# Side-chain swaps in a minibinder against a NIPSNAP family protein

How can a small protein cover a surface where oily aromatic rings lie among charged side chains? Burying the rings is generally favorable, but burying a charge costs energy unless a partner replaces the water it loses. This site on a Streptomyces NIPSNAP family protein posed both problems at once.

Target sequence: MAPFTDGLIASGGFLRDLAGALEEWLRRWRAEYLPGAVGRGMTEERLWHAWTGPDTVTVRILWSLPDSGAFFAARAAAGADPRVAAFWAYTDEIALDRDRHVLEPVARVHEEVAT

The starting design was a 65-residue minibinder: RRRVREEDVDLTARVVRDENGNLVLKATFPLGDGKIHPLVLPVFSRDEADRNIALLRRYVAEELS

Backbone model:
């Protein structure tokens, strides 16, 4: 059966204090958050950041999951894990904002067949 | 079995604050196994909760169809 993936972007929010805070946040992300997310069935497809102000960096994470059921299961397991809550509490000490959106793939327009 | 429409899904959902002030979406819904399933999701905002409720309603409709 082909895997079903919902497009998921988890926005880690805006980090206020730039070089040191971003570097430390990324280290803790990889050490403390990411292994648990993988264990819940999430795949980190991409992580990137951009300067969005003189002292502001926005971090964006694109996750994938097989389907909506897997998404809800992963989110529920994350909600039951105090280590996840602790990581987001740490993030909230230094971030201006964070949000999360579930994405759905856009239909492929280039799949039209020229005959 | 007929396709179940999203508006006909028997889903109960509410957003509450826990004792630490964090927003939590609590929902119950049926699946094709004849059981009522609970779901507890931490959310960042009411807007996130509303988006998750819509996705959950769609998921349940598909599972019942």
């Amino acid at each position: 059966m082909a895997p079903f993936t919902d497009g998921l972007i988890a926005s880690g929010g805006f980090l206020r204090d730039l070089a040191g805070a971003l570097e430390e946040w990324l280290r803790r992300w990889r050490a403390e958050y990411l292994p648990g997310a993988v264990g819940r069935g999430m795949t980190e497809e991409r992580l990137w950041h951009a300067w969005t102000g003189p002292d502001t960096v926005t971090v964006r994470i694109l996750w994938s999951l097989p389907d909506s059921g897997a998404f809800f299961a992963a989110r529920a397991a994350a909600g039951a894990d105090p280590r996840v809550a602790a990581f987001w509490a740490y993030t909230d000490e230094i971030a201006l904002d964070r949000d999360r959106h579930v994405l759905e793939p856009v239909a492929r327009v280039h799949e039209e067949v020229a005959t | 079995r007929r396709r179940v429409r999203e508006e006909d899904v028997d889903l109960t959902a509410r957003v509450v604050r826990d004792e630490n002030g964090n927003l939590v979406l609590k929902a119950t819904f049926p699946l094709g196994d004849g059981k009522i399933h609970p779901l507890v999701l931490p959310v960042f905002s009411r807007d996130e909760a509303d988006r998750n409720i819509a996705l959950l309603r769609r998921y349940v409709a598909e599972e019942l169809s």

All structures and binding effects here, however plausible, were computed rather than measured. Each variant was made from the working design, the best one so far, and compared with it.

## Pro42Glu and Phe44Gln

With Pro42Glu and Phe44Gln, predicted affinity went sharply down. Binder Pro42, on the third strand, had touched target Gly79 and made a backbone hydrogen bond to Arg75. In the adjoining binder loop, Phe44 had rested against target Arg98, Asp99 and Arg100. The variant could not be placed reliably, and neither swap could be blamed alone.

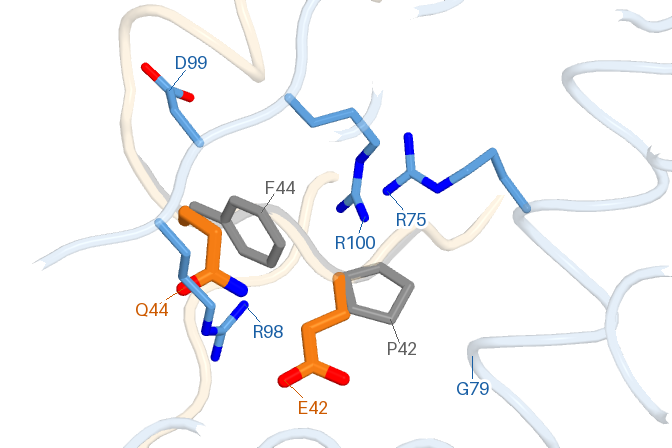
Pro42Glu and Phe44Gln overlaid on the earlier pose, with old side chains gray, new ones orange, and target Arg75, Gly79, Arg98, Asp99 and Arg100 blue. Throughout, dashed lines are the polar contacts of just the one model drawn; the text counts only contacts that most of the models share.

## Leu55Phe

Upon Leu55Phe, the complex was predicted to form more readily. From the binder helix, leucine had contacted target Phe71, Phe72 and Val102. Phenylalanine kept these and also reached Pro3, Ser68 and Glu104, suggesting that the larger ring filled this mostly hydrophobic patch better. Although binder Arg51 lost a hydrogen bond to target His101, the swap was kept.

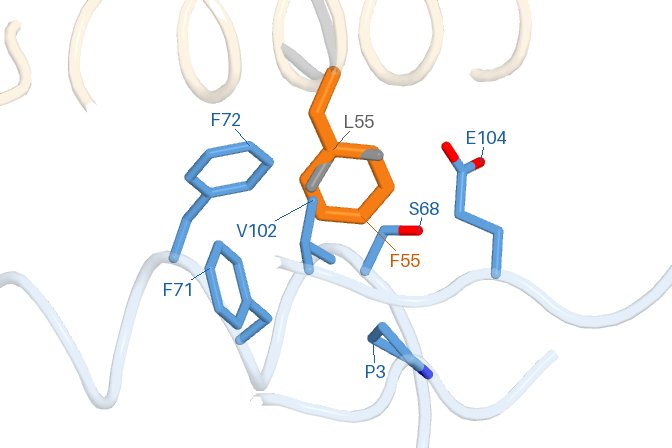
Leu55Phe among target Pro3, Ser68, Phe71, Phe72, Val102 and Glu104, with the old binder overlaid on the new pose.

## Phe44Trp

Variant Phe44Trp behaved as a greatly improved binder in the predictions. Both rings lay against target Trp88, Arg98, Asp99 and Arg100, so no new partner explained the gain. The broader indole may have covered them more fully in this version of the binder. Trp44 joined Phe55 in the working design.

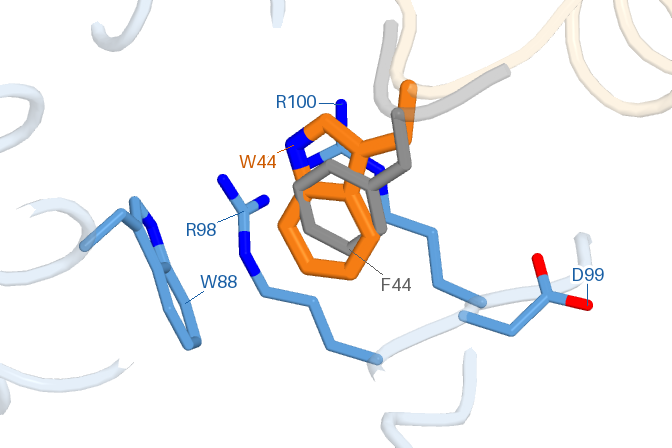
Phe44Trp beside target Trp88, Arg98, Asp99 and Arg100.

## Trp44Glu

Trp44Glu was flagged as probably far looser than the working design in the modelling. Glutamate formed a salt bridge with target Arg98 but gave up Trp88, Asp99 and Arg100, and it approached the like charge of target Asp92. Elsewhere, binder Asn52 lost its hydrogen bond to target Arg75. An ion pair seemed a poor substitute for aromatic packing.

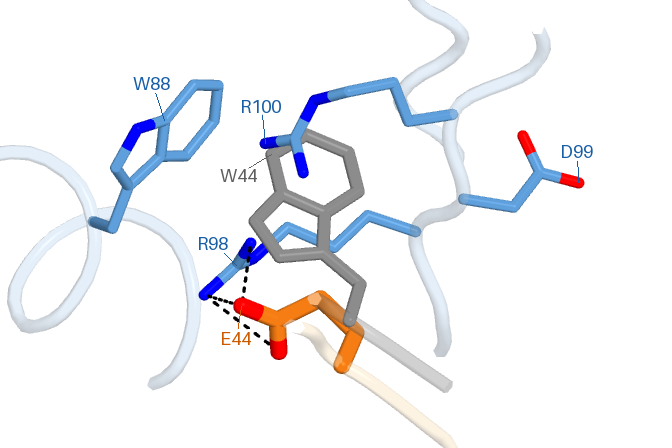
Trp44Glu beside target Trp88, Arg98, Asp99 and Arg100.

## Trp44Asp and Glu48Asp

Predicted binding deteriorated severely after Trp44Asp and Glu48Asp, and no dependable pose emerged. The first swap removed the loop's ring. The second shortened a binder helix residue that had formed salt bridges with target Arg75 and Arg100. Lost packing, reduced reach or both could have been responsible.

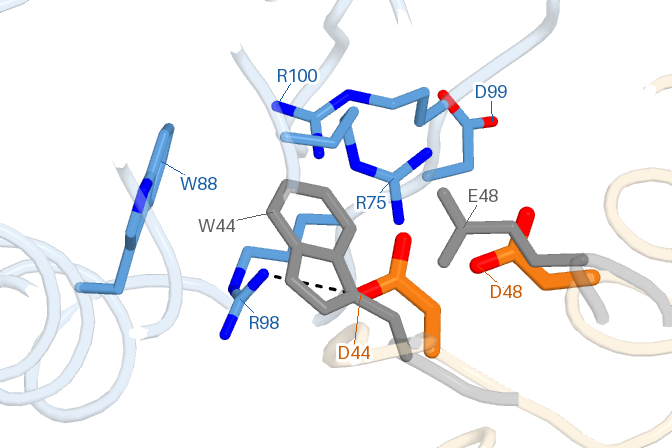
Trp44Asp and Glu48Asp near target Arg75, Trp88, Arg98, Asp99 and Arg100.

## Leu39Phe and Val40Tyr

For Leu39Phe with Val40Tyr, computed affinity was far down. On the binder's third strand, position 39 touched target Phe72 before and after. Binder Val40 had only grazed target Ala76, and tyrosine found no stable partner. Binder Leu41 also lost Ala76, so the added bulk may have disturbed how the strand sat.

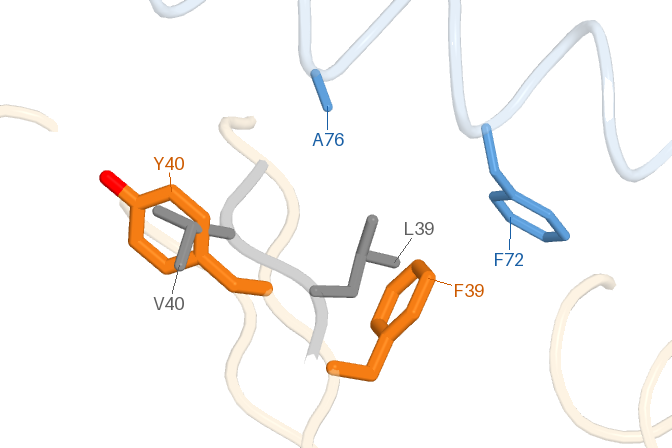
Leu39Phe and Val40Tyr near target Phe72 and Ala76.

## Glu48Lys

Upon Glu48Lys, the complex was expected to form far less readily. The binder's glutamate had paired with target Arg75 and Arg100, and lysine would bring a positive charge to those same arginines. Repulsion was a reasonable inference, though the variant's placement was too uncertain to show it.

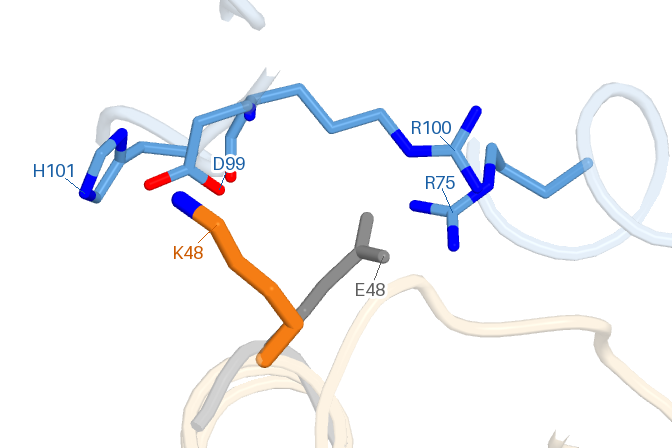
Glu48Lys overlaid on the earlier pose, near target Arg75, Asp99, Arg100 and His101.

## Arg58Tyr

Variant Arg58Tyr was modelled as a compromised binder. Arginine on the binder helix had formed a salt bridge with target Glu104, which the neutral tyrosine merely brushed. Losing that charge pair probably explained the decline, and Arg58 stayed.

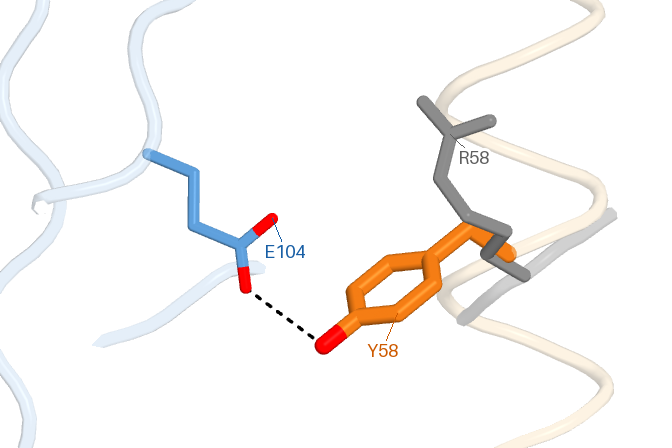
Arg58Tyr beside target Glu104.

## Arg51Glu

Arg51Glu was flagged as probably indistinguishable from the working design in predicted affinity. This helix arginine had made a salt bridge with target Asp99 and a hydrogen bond to the Arg100 backbone. Glutamate still lay against target His101, and now hydrogen-bonded to it and to the Val102 backbone. The new bonds may have offset those lost, but the swap was not adopted.

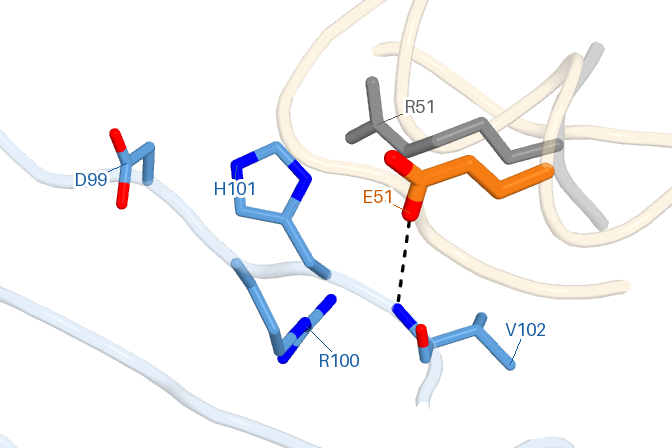
Arg51Glu along target Asp99, Arg100, His101 and Val102.

## Glu48Ala

Computed binding deteriorated greatly after Glu48Ala, leaving no trustworthy pose. Alanine could not pair with target Arg75 and Arg100, but unlike lysine it introduced no repelling charge. Losing the glutamate's interactions therefore appeared sufficient to undermine the interface.

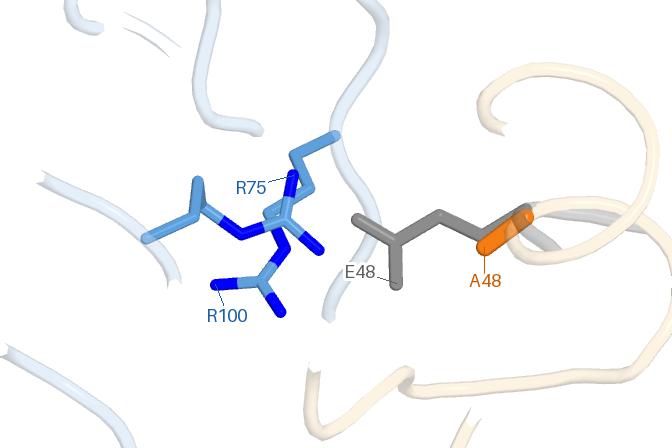
Glu48Ala overlaid on the earlier pose, near target Arg75 and Arg100.

## Leu41Glu and Phe55Met

Leu41Glu with Phe55Met sent predicted affinity steeply down. Binder Leu41 had covered target Phe72, Arg75 and Ala76 from the third strand, whereas glutamate held only Arg75, adding a salt bridge. Methionine retained target Phe71, Phe72 and Val102 but lacked the ring's wider reach. Both swaps reduced packing, and the new ion pair apparently could not compensate.

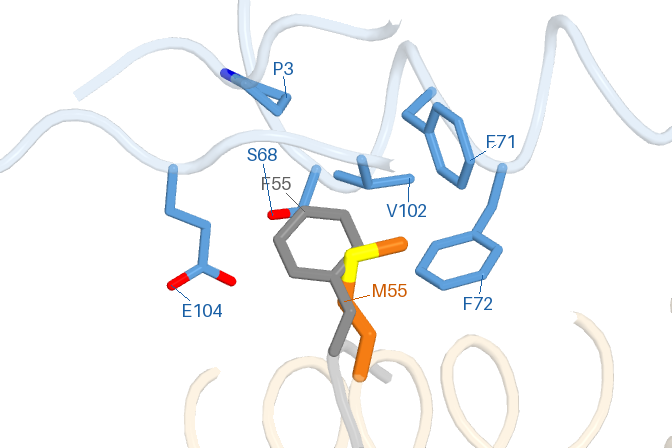
Phe55Met among target Pro3, Ser68, Phe71, Phe72, Val102 and Glu104.

## Pro42Asp and Tyr59Lys

Upon Pro42Asp and Tyr59Lys, the modelled complex formed more readily. Aspartate preserved proline's contact with target Gly79 and its backbone hydrogen bonds to Arg75 and Arg100. On the binder helix, Tyr59 had leaned on target Ser68, Gly69 and Phe72. Lysine instead lay against Phe4, Asp6 and Ser68, with salt bridges to Asp6 and Glu104.

Binder Phe29 and Leu31 also gained contact with target Phe4, and Leu31 with Pro3, while binder Leu41 lost target Phe72. Engaging the target's N-terminal loop plausibly helped, although neither swap was tested alone. Both were carried forward.

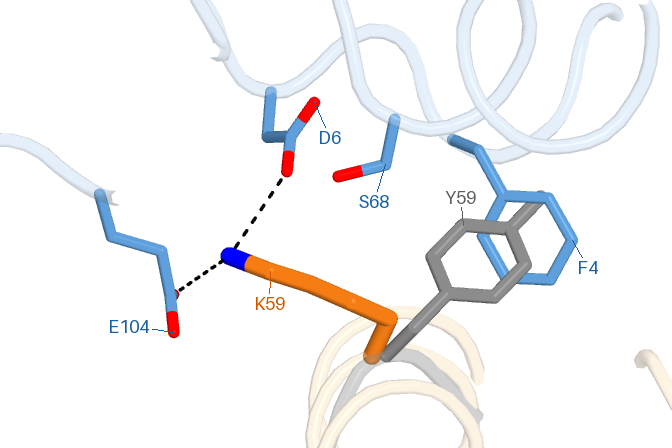
Tyr59Lys near target Phe4, Asp6, Ser68 and Glu104, with the old binder overlaid on the new pose.

## Glu63Tyr

Variant Glu63Tyr was predicted to bind about as well as the working design. Near the end of the binder helix, tyrosine still touched target Pro3 and Phe4 but lost glutamate's hydrogen bond to the Phe4 backbone. Binder Leu56 gained contact with that phenylalanine as binder Phe29 lost it. The trade seemed even, and Glu63 remained.

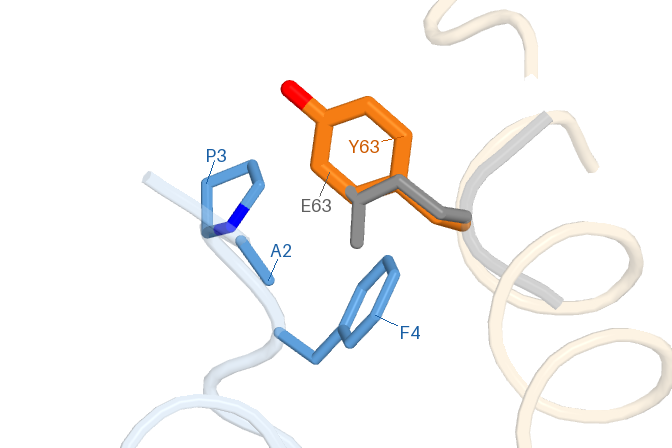
Glu63Tyr beside target Ala2, Pro3 and Phe4.

## Trp44Phe

The reversal Trp44Phe was flagged as probably no different in computed affinity. Either ring contacted target Trp88, Arg98, Asp99 and Arg100. The contacts did not explain why tryptophan's large earlier advantage had vanished, though the intervening swaps at binder positions 42 and 59 may have made ring size matter less. Trp44 was retained.

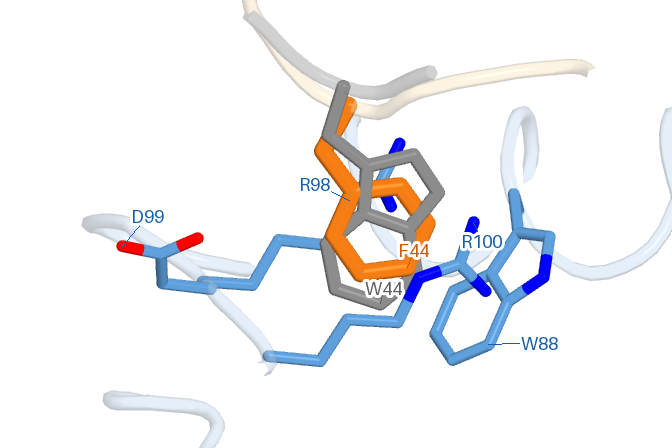
Trp44Phe beside target Trp88, Arg98, Asp99 and Arg100.

## Leu39Arg and Lys59Ile

Predicted binding deteriorated sharply after Leu39Arg and Lys59Ile. Arginine still touched target Phe72, but placed a charge where leucine had offered a nonpolar surface. Isoleucine kept only target Ser68, losing Phe4 and the salt bridges to Asp6 and Glu104. Binder Phe29 and Leu31 also let go of the target's N-terminal loop. This fitted a role for Lys59 in holding that loop, without isolating it.

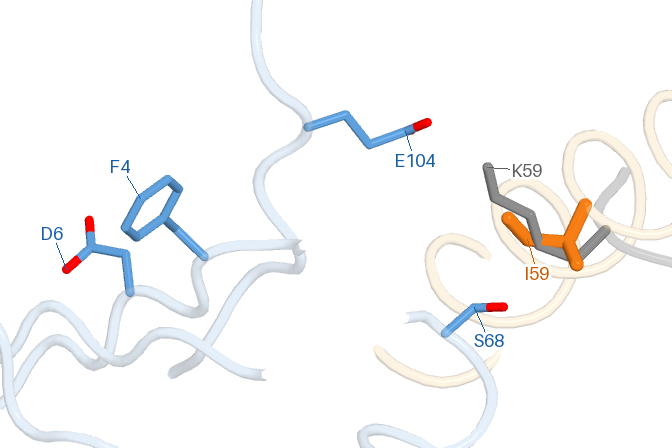
Lys59Ile near target Phe4, Asp6, Ser68 and Glu104.

## Glu48Lys and Phe55Trp

With Glu48Lys and Phe55Trp, expected affinity was far down, and the binder had no reliable placement. Binder Phe55 had been nestled among target Ile9, Ser68, Phe71, Phe72, Val102 and Glu104. Because reversing the charge that faced target Arg75 and Arg100 had already been very damaging alone, this variant said little about whether tryptophan could fit.

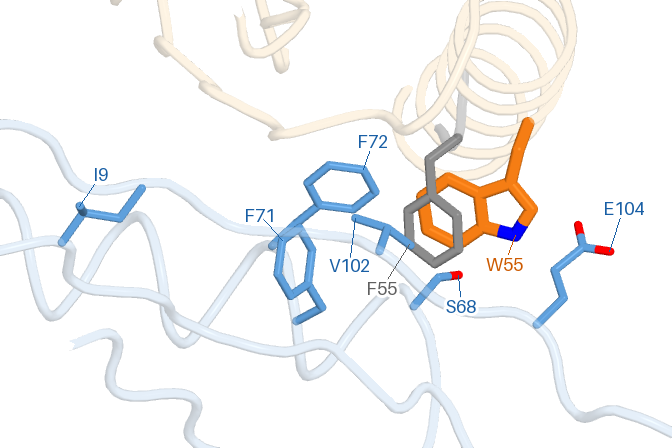
Phe55Trp among target Ile9, Ser68, Phe71, Phe72, Val102 and Glu104.

## Asp42Tyr

Upon Asp42Tyr, the complex was predicted to form much less readily, and its geometry was uncertain. Proline and aspartate had both fitted against target Gly79 while their backbone bonded to Arg75 and Arg100. A bulky ring may have prevented that close approach.

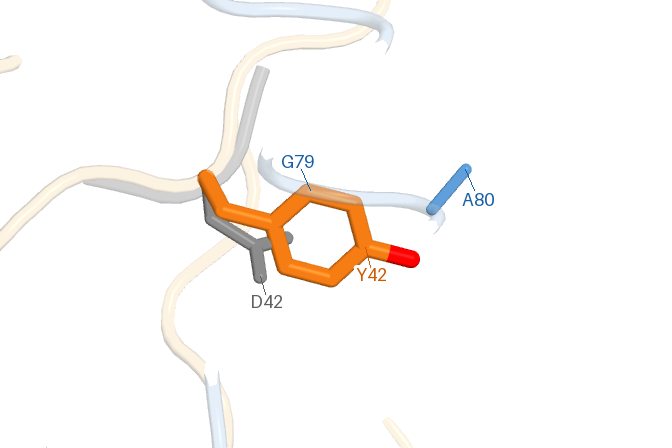
Asp42Tyr overlaid on the earlier pose, near target Gly79 and Ala80.

## Glu63Gln

Variant Glu63Gln behaved as an equivalent binder in the modelling. Glutamine preserved both the packing against target Pro3 and Phe4 and the hydrogen bond to the Phe4 backbone. The negative charge thus appeared dispensable, and the working design was left unchanged.

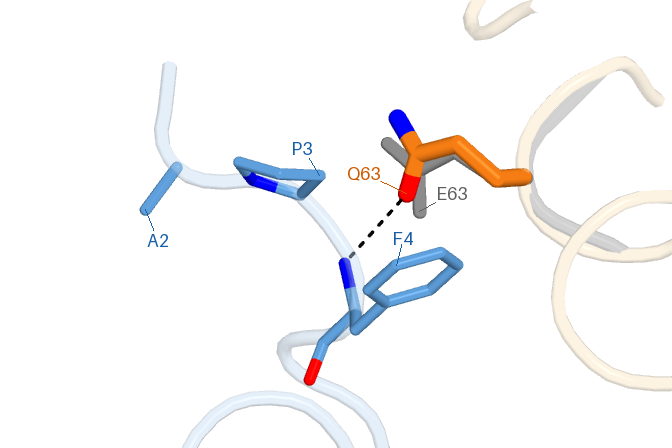
Glu63Gln beside target Ala2, Pro3 and Phe4.

## The final design: Pro42Asp, Phe44Trp, Leu55Phe and Tyr59Lys

The best design carried these four swaps. Its interface was modelled with confidence, and it was predicted to bind far better than the starting design.

Final sequence: RRRVREEDVDLTARVVRDENGNLVLKATFPLGDGKIHPLVLDVWSRDEADRNIAFLRRKVAEELS

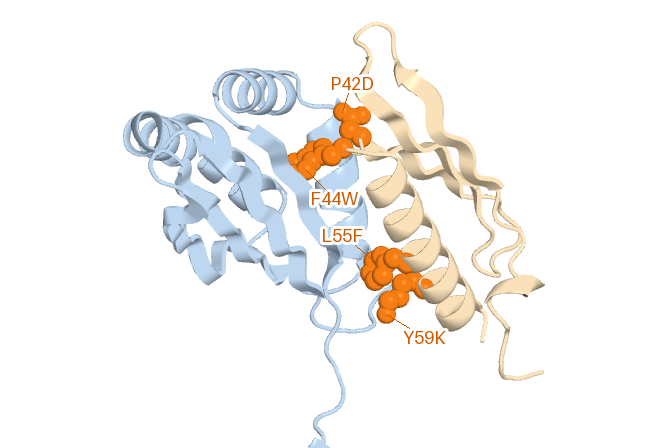
The whole final complex, with the target pale blue, the binder pale orange and the side chains that differ from the start as orange spheres.

## What this target wants from a binder

The predictions favored two aromatic anchors on the binder. One was phenylalanine at 55, against target Phe71, Phe72 and Val102. The other was a ring at 44, against target Trp88 and Arg98 to Arg100, where tryptophan and phenylalanine were comparable in the final setting. Leucines at binder positions 39 and 41 supplied further packing, though their replacements were tested only alongside other swaps.

The favored charges complemented the target. Binder Glu48 paired with target Arg75 and Arg100, and every variant lacking it fared far worse. Binder Arg58 met target Glu104, while binder Lys59, introduced together with Asp42, bridged to target Asp6 and Glu104. Binder position 42 seemed to suit a compact residue that let its backbone reach the target, whereas positions 51 and 63 tolerated the swaps tried.

The predictions argued against trading aromatic or leucine packing for a salt bridge, adding bulky rings to the third strand, and removing the charges that faced the target's paired arginines or its acidic Asp6 and Glu104.